Interviewer: What is the target, and where is the site?

Designer: It is a bacterial auxin-binding protein, possibly just one domain of it. The site covers several strands and their neighbouring loops. Nothing here is measured: both the structures and the outcomes come from a prediction model.

Interviewer: The target reads: MRTLRTALAAVTSGALLTGCMLFARPPKDLDYSRTRASEGGRYRATIHPQGDTIPQGKLQRWTLHVETAAGAPVDSAAITVDVGMPQHGHGLPTKPRVTRALGHGDYLVEGMKFNMGGWWVVTFRVHADAGTDSVVFNLKL

The starting binder, a nanobody numbered sequentially along its chain, reads: QVQLQESGGGLVQAGGSLRLSCAVSGITVSSSIMYWYRQAPGKQRELVAIIGRGGKTFYADSAKGRFTISRDNTKNTVYLQMDNLKPEDTAVYYCNADLGGSDYWGQGTQVTVSS

Predicted starting complex, target first:
Amino acid sequence: MRTLRTALAAVTSGALLTGCMLFARPPKDLDYSRTRASEGGRYRATIHPQGDTIPQGKLQRWTLHVETAAGAPVDSAAITVDVGMPQHGHGLPTKPRVTRALGHGDYLVEGMKFNMGGWWVVTFRVHADAGTDSVVFNLKL
Amino acid sequence: QVQLQESGGGLVQAGGSLRLSCAVSGITVSSSIMYWYRQAPGKQRELVAIIGRGGKTFYADSAKGRFTISRDNTKNTVYLQMDNLKPEDTAVYYCNADLGGSDYWGQGTQVTVSS
Repeated sequence: MRTLRTALAAVTSGALLTGCMLFARPPKDLDYSRTRASEGGRYRATIHPQGDTIPQGKLQRWTLHVETAAGAPVDSAAITVDVGMPQHGHGLPTKPRVTRALGHGDYLVEGMKFNMGGWWVVTFRVHADAGTDSVVFNLKL
Repeated sequence: QVQLQESGGGLVQAGGSLRLSCAVSGITVSSSIMYWYRQAPGKQRELVAIIGRGGKTFYADSAKGRFTISRDNTKNTVYLQMDNLKPEDTAVYYCNADLGGSDYWGQGTQVTVSS
């Protein structure tokens, strides 16, 4: 009788392969609408990307329309643009910005260039008489 | 049903002038942001001019000082007056409308500028 023990140190020196290399997919049921309310409800904005599709790797222009919640056009807003991929943790290599107020709540946005496919988020931070608020748009390229 | 129909293109000598028209039905031009684009053979389509809903106008650098975008709300028509034309202005010119995030295009009109 004897010597019953000893689990083999089984090769549990497993290869702990990290999950850092996930093939990320966009969350399901994202709202891809081109007209969105701002997060605090102060504004409602509409984007107009040029063309039938949004091209990868091409500098492009958009227009942005901004209204108050009551539907009045917002002129003379100070607007900043942030573009990024939430699943990749960084933004564009270019500097998207509003370059002109076109009147009647319309703004020209330049510097848009999407360097890879996937889920992008474009955020417009609007500062105007109704206050400061952000409007967030989702893109899938 | 929205339709944009360009006209007024043709052959013109360098230094000459043309007036393009975009007749619009199904939407109101004063309620839309209206654009002129052009595309030369083998090149990407490029912006030429914008007229905003309030009538404010903007131009690409290549058009500034030579081209004028305008509209006639009673005829529901947008125009591009092109003066001092150059061979590099040779392209198909397209009218484009943005209404509420919807994007409408005409079929284009050819402009050819000879030296």

How do they meet?

Designer: The binder's CDR1 lies against the target's His48, Thr63 and Asp106, and its CDR3 also meets His48. CDR2 reaches the target's His65 and the stretch from Arg100 to Asp106. Framework residues touch the target's Gln50, Lys58 and Arg61.

Interviewer: What does Arg53Tyr, in CDR2, do?

Designer: The arginine hydrogen-bonds to the target's His65, rests against His65 and His104, and forms a salt bridge with Asp106. With tyrosine, predicted affinity is far lower, and the model finds no reliable binding pose. A neutral ring cannot make the salt bridge, which probably matters.

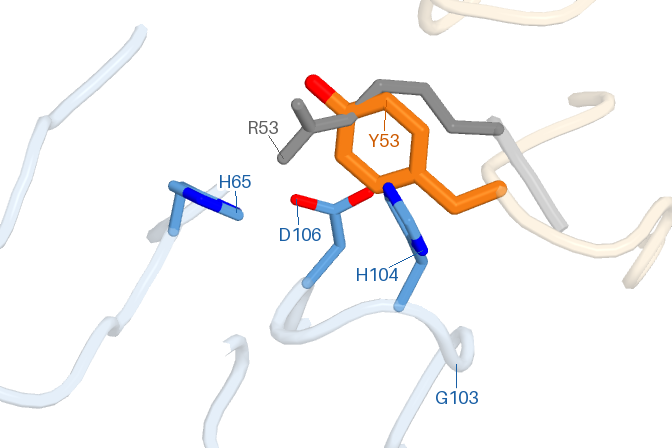
Arg53Tyr overlaid on the earlier pose near the target's His65, His104 and Asp106, with the old side chain gray, the new one orange and target residues blue. Throughout, dashed lines are the polar contacts of just the one model drawn; the text counts only contacts that most of the models share.

Interviewer: And Asp103Arg, in CDR3?

Designer: The aspartate touches and hydrogen-bonds to the target's His48, though it sits near a like charge, the target's Asp52. The variant ranks far worse, with no dependable pose. Reversing the charge might seem to relieve repulsion, but arginine is bulky and cannot accept a hydrogen bond, so it likely sacrifices the link to His48.

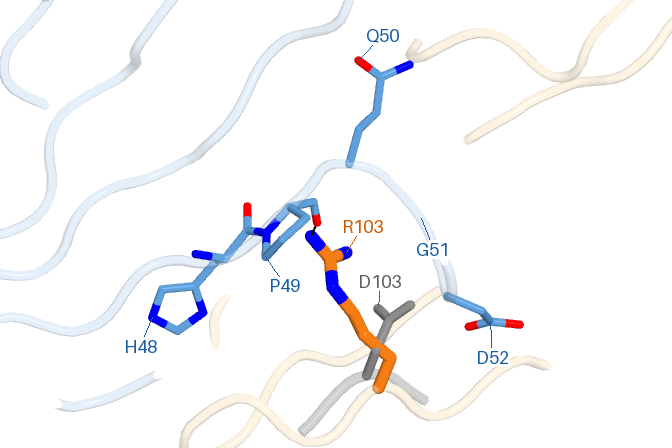
Asp103Arg beside the target's His48, Gln50 and Asp52.

Interviewer: What about Gly54Asp with Asp103Glu?

Designer: Gly54, in CDR2, only grazes the target's His104, while Asp103 bonds to the target's His48. Predicted affinity falls sharply, and the placement becomes uncertain. Glutamate may overreach, or the new aspartate may crowd CDR2; the trial cannot separate them.

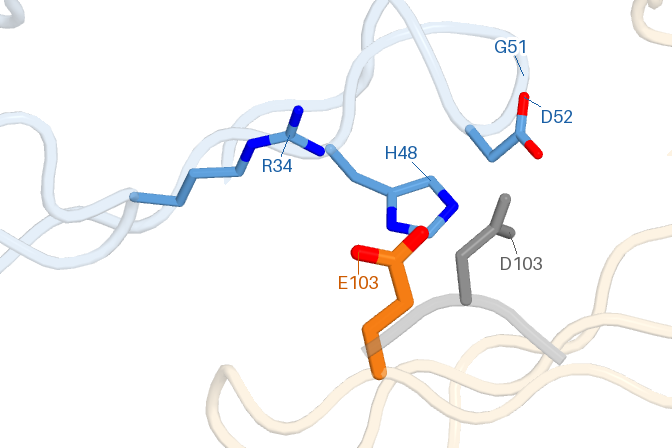
Asp103Glu near the target's Arg34, His48 and Asp52.

Interviewer: How does Arg53His fare alongside Asp98Gln?

Designer: Arg53 holds the salt bridge to the target's Asp106, and Asp98, in CDR3, touches and hydrogen-bonds to the target's His48. This pair ranks far worse and yields no trustworthy pose. Histidine is shorter than arginine and mostly neutral, and glutamine is uncharged, so either site could suffer.

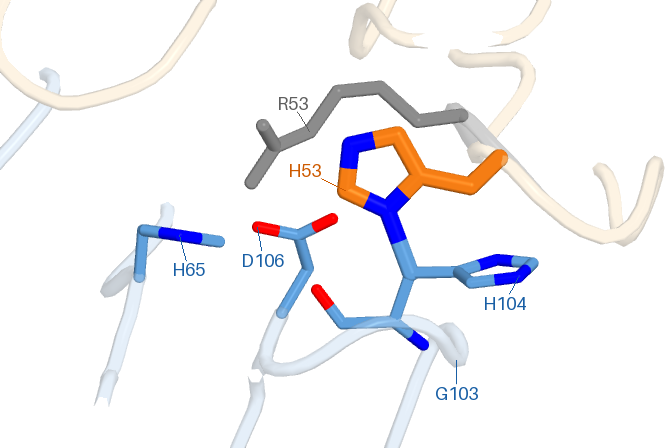
Arg53His near the target's His65, His104 and Asp106.

Interviewer: Suppose the replacements are Arg53Thr and Gly54Thr.

Designer: These neighbours both face the target's His104, with the arginine also reaching His65 and Asp106. Predicted affinity is much lower, and no convincing complex emerges. Threonine at 53 probably cannot span the gap, though a branched residue at 54 could also strain the loop.

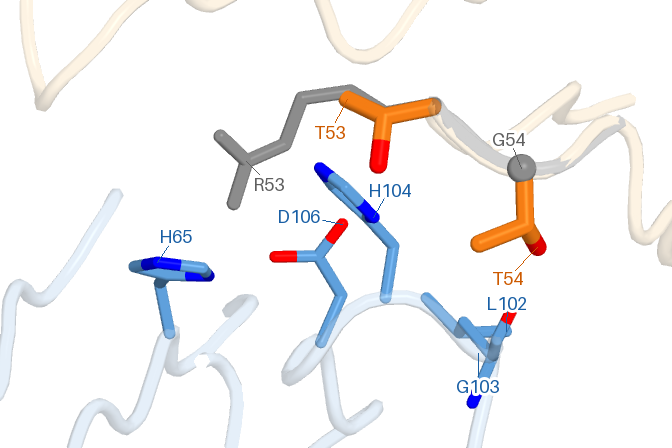
Arg53Thr and Gly54Thr overlaid on the earlier pose, by the target's His65, His104 and Asp106.

Interviewer: What happens with Asp98Gly?

Designer: It removes the side chain that leans on and bonds to the target's His48. The design ranks worse, and its pose is uncertain. Glycine leaves nothing to meet the histidine and may also loosen CDR3.

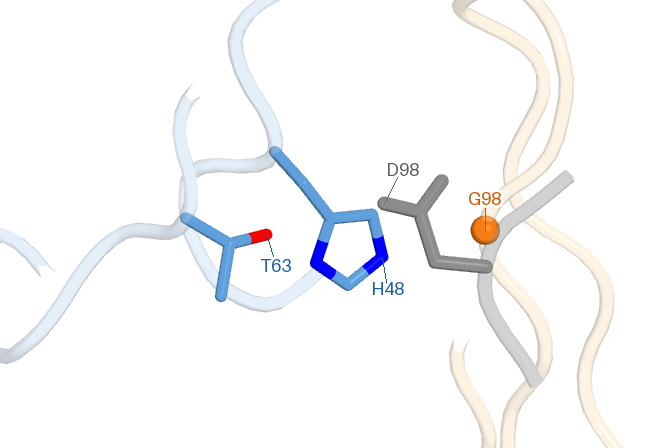
Asp98Gly near the target's His48 and Thr63.

Interviewer: And Phe58Tyr together with Ser102Ile?

Designer: Phe58, in CDR2, lies against the target's Arg100 and Leu102, while Ser102, in CDR3, has no lasting contact. The result is a far lower predicted affinity, without a settled pose. The added hydroxyl might fit poorly, or isoleucine might reshape CDR3, but the contacts don't say which.

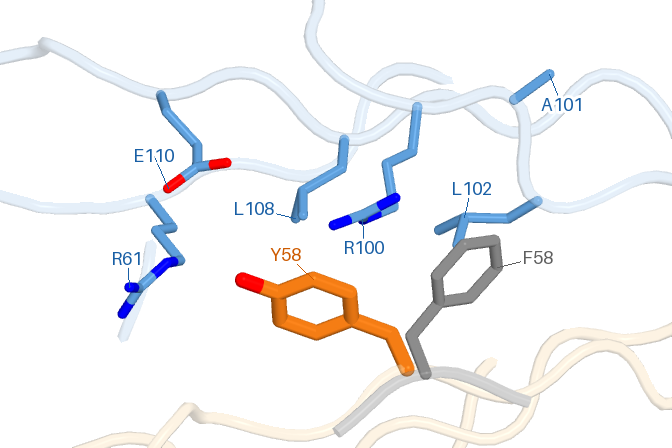
Phe58Tyr among the target's Arg61, Arg100, Leu102 and Leu108.

Interviewer: How about Arg53Lys with Asp103Gly?

Designer: Arg53 pairs with the target's Asp106 and His65, and Asp103 with its His48. The variant ranks far worse, and the model cannot place it reliably. Lysine keeps the charge but lacks arginine's flat, hydrogen-bonding head. Since glycine also removes a side chain that bonds to His48, this is no clean test of lysine.

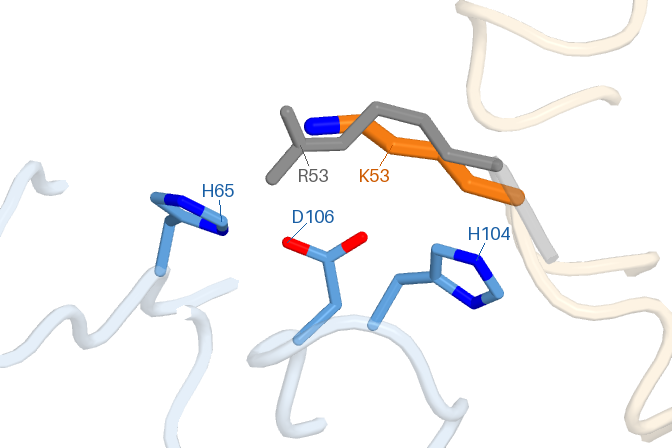
Arg53Lys facing the target's His65, His104 and Asp106.

Interviewer: What does Tyr35Asp do in CDR1?

Designer: The tyrosine sits against the target's His48 and Thr63 and hydrogen-bonds to Thr63. Predicted affinity drops steeply, leaving no credible pose. Aspartate is probably too short to fill the ring's place, and it puts a charge where the surfaces pack together.

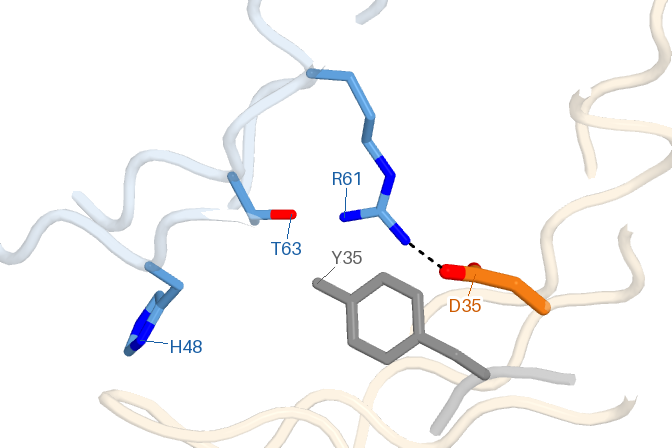
Tyr35Asp near the target's His48, Arg61 and Thr63.

Interviewer: And Ile33Tyr combined with Tyr35Arg?

Designer: Ile33, also in CDR1, touches the target's Asp106, and Tyr35 covers its His48 and Thr63. Together they rank far worse, with no well-defined pose. A ring at 33 may be too broad, or a flexible, charged arginine may substitute poorly for the ring at 35.

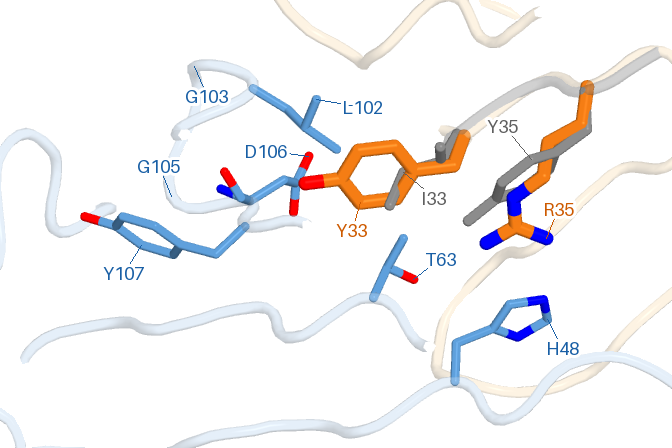
Ile33Tyr and Tyr35Arg overlaid on the earlier pose, near the target's His48, Thr63 and Asp106.

Interviewer: What about Ile33His with Tyr35Ser?

Designer: The same contacts are at stake, with the target's Asp106, His48 and Thr63. Predicted affinity is far lower, and the pose is again in doubt. Serine keeps a hydroxyl but likely cannot reach Thr63, although the histidine may share the blame. The starting design remains the running best.

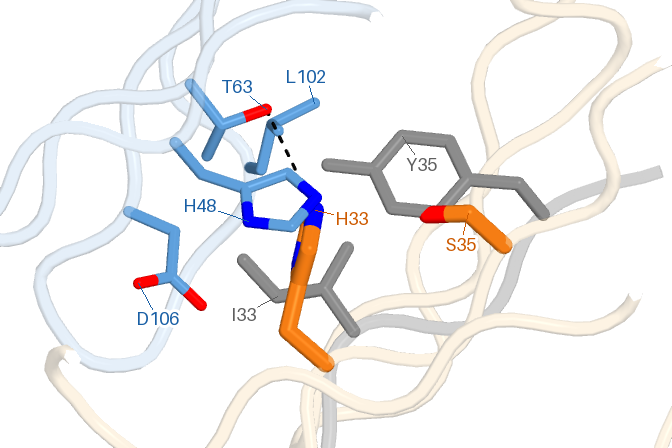
Ile33His and Tyr35Ser near the target's His48, Thr63 and Asp106.

Interviewer: How do Ile33Met and Thr57Ile fare?

Designer: Ile33 rests on the target's Asp106, and Thr57, in CDR2, makes no persistent contact. This design ranks far better, and both replacements enter the running best. Met33 reaches the target's Thr63 as well as Asp106, while Ile57 still has no regular partner. Elsewhere, the binder's Tyr37 gains contact with the target's His48, and the backbone of its Arg45 bonds to the target's Gln50. The binder's Lys56 loses its hydrogen bond to the backbone of the target's Ala101. A flexible, unbranched methionine may let the surfaces settle together, but Ile57 could contribute indirectly.

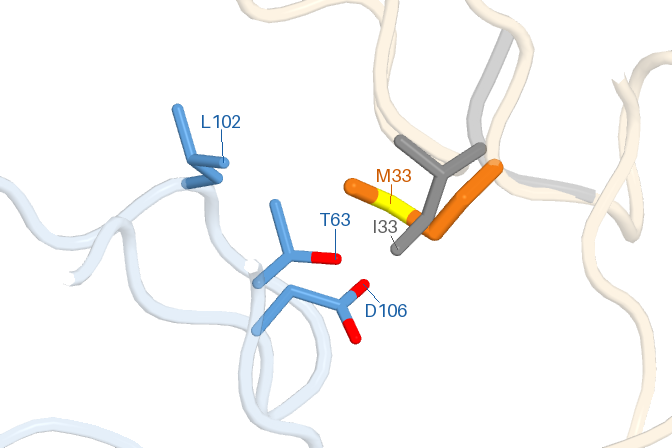
Ile33Met beside the target's Thr63, Leu102 and Asp106.

Interviewer: On that background, what do Lys56Val and Asp98Tyr do?

Designer: Lys56, in CDR2, leans on the target's Leu102, and Asp98 now simply touches the target's His48. Predicted affinity is lower than for the running best, so neither is kept. Val56 still meets Leu102, and Tyr98 spreads over the target's Thr46, Ile47 and His48, bonding to the Ile47 backbone. The contacts don't explain the loss, though either lost charge might matter. A broader footprint need not rank better.

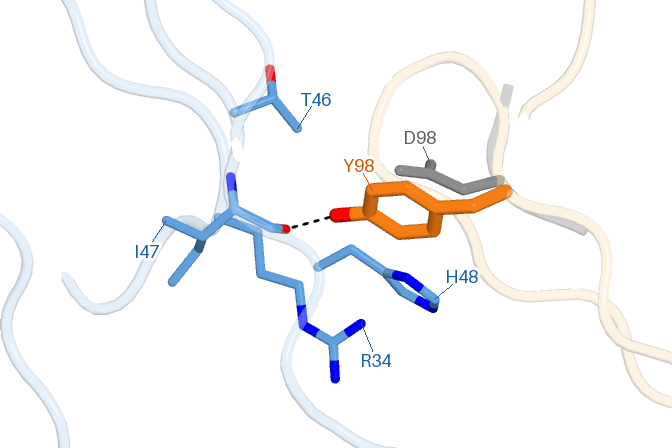
Asp98Tyr by the target's Thr46, Ile47 and His48.

Interviewer: What about Gly54Ala?

Designer: The glycine just brushes the target's His104. With alanine, predicted affinity is higher, and this becomes the running best. Ala54 nestles against the target's Gly103 and His104. Its methyl group probably fills a small gap and may steady the loop. The larger aspartate and threonine came with other replacements, so the size limit here is unclear.

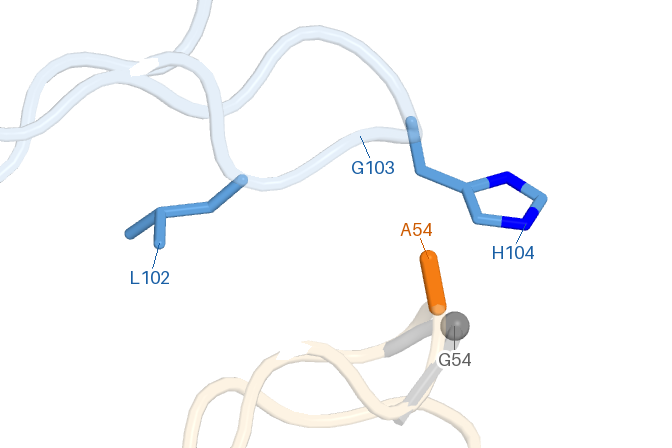
Gly54Ala next to the target's Leu102, Gly103 and His104.

Interviewer: And Ile50Gln with Asp103Asn?

Designer: Ile50, in CDR2, lightly touches the target's Thr63 and Leu108. Asp103 still bonds to the target's His48, close to its Asp52. The pair ranks far worse than the running best, with no reliable pose. Asparagine removes the like charge but may be a weaker partner for histidine, or glutamine may disturb a nonpolar spot.

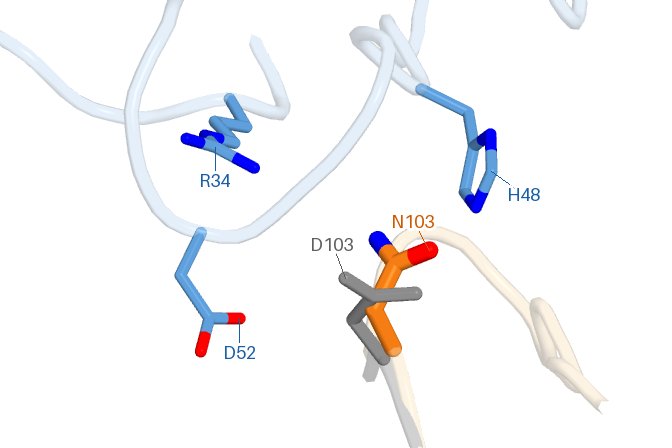
Asp103Asn overlaid on the earlier pose, near the target's Arg34, His48 and Asp52.

Interviewer: What comes of Gly52Ser and Asp98Glu?

Designer: Gly52, in CDR2, has no consistent contact, and Asp98 lies against the target's His48. Predicted affinity rises, and both are carried into the running best. Ser52 touches the target's Leu102 and hydrogen-bonds to its backbone, while Glu98 keeps the acid and the His48 contact. The new bond is a plausible cause, but neither replacement is tested alone.

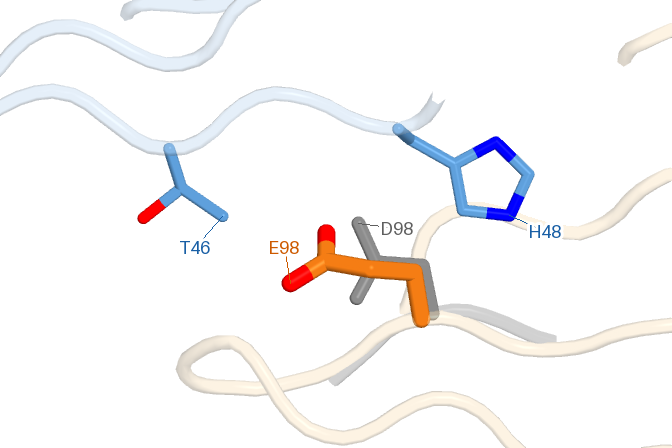
Asp98Glu near the target's Thr46 and His48.

Interviewer: And Met33Lys?

Designer: The methionine lies across the target's Thr63 and Asp106. Lysine ranks far worse, gives no dependable pose and is not kept. Despite the nearby acid, this position seems to call for uncharged packing, perhaps because burying lysine's charge costs more than pairing it would repay.

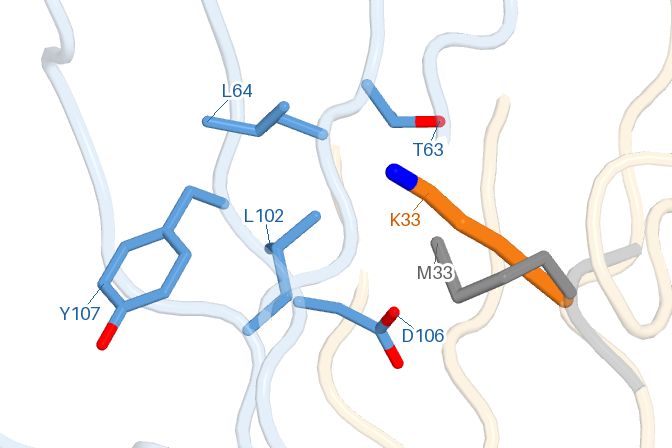
Met33Lys overlaid on the earlier pose, by the target's Thr63, Leu102 and Asp106.

Interviewer: Which design is best overall?

Designer: The one carrying Ile33Met, Gly52Ser, Gly54Ala, Thr57Ile and Asp98Glu. It ranks far better than the start, and its interface is predicted with confidence.

Its sequence is: QVQLQESGGGLVQAGGSLRLSCAVSGITVSSSMMYWYRQAPGKQRELVAIISRAGKIFYADSAKGRFTISRDNTKNTVYLQMDNLKPEDTAVYYCNAELGGSDYWGQGTQVTVSS

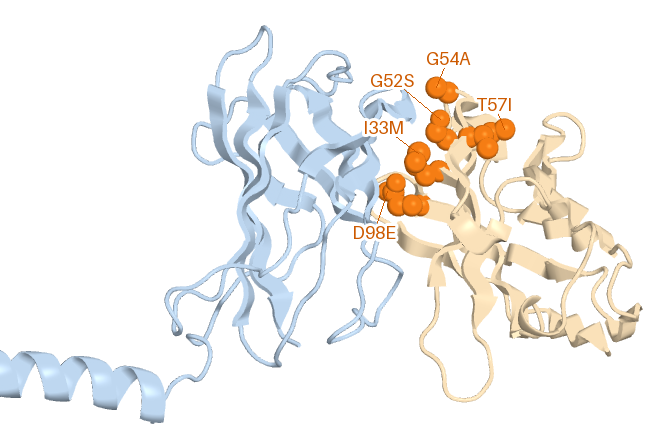
The whole final complex, with the target pale blue, the binder pale orange and side chains that differ from the start as orange spheres.

Interviewer: So what does this target want from a binder?

Designer: The predictions favor keeping the binder's Arg53 for the target's His65 and Asp106, Tyr35 for its His48 and Thr63, and Asp103 for His48, even with a like charge nearby at the start. Every variant changing one of these ranks far worse, though many carry another replacement. An acid at binder position 98 also seems to suit His48.

Around those anchors, they favor modest additions to the binder: a flexible nonpolar side chain at 33, a small alanine at 54, and a serine at 52 that bonds to the target's backbone. Only the alanine's gain is isolated. The binder's Phe58 supplies a ring against the target's Arg61, Arg100 and Leu108, and its framework Tyr37, Arg45 and Trp105 meet the target's Gln50.

They disfavor losing the charge at 53, swapping the ring at 35 for a short acid, stripping the side chain from 98, and placing a positive charge at 33 or 103 just because a target acid lies close.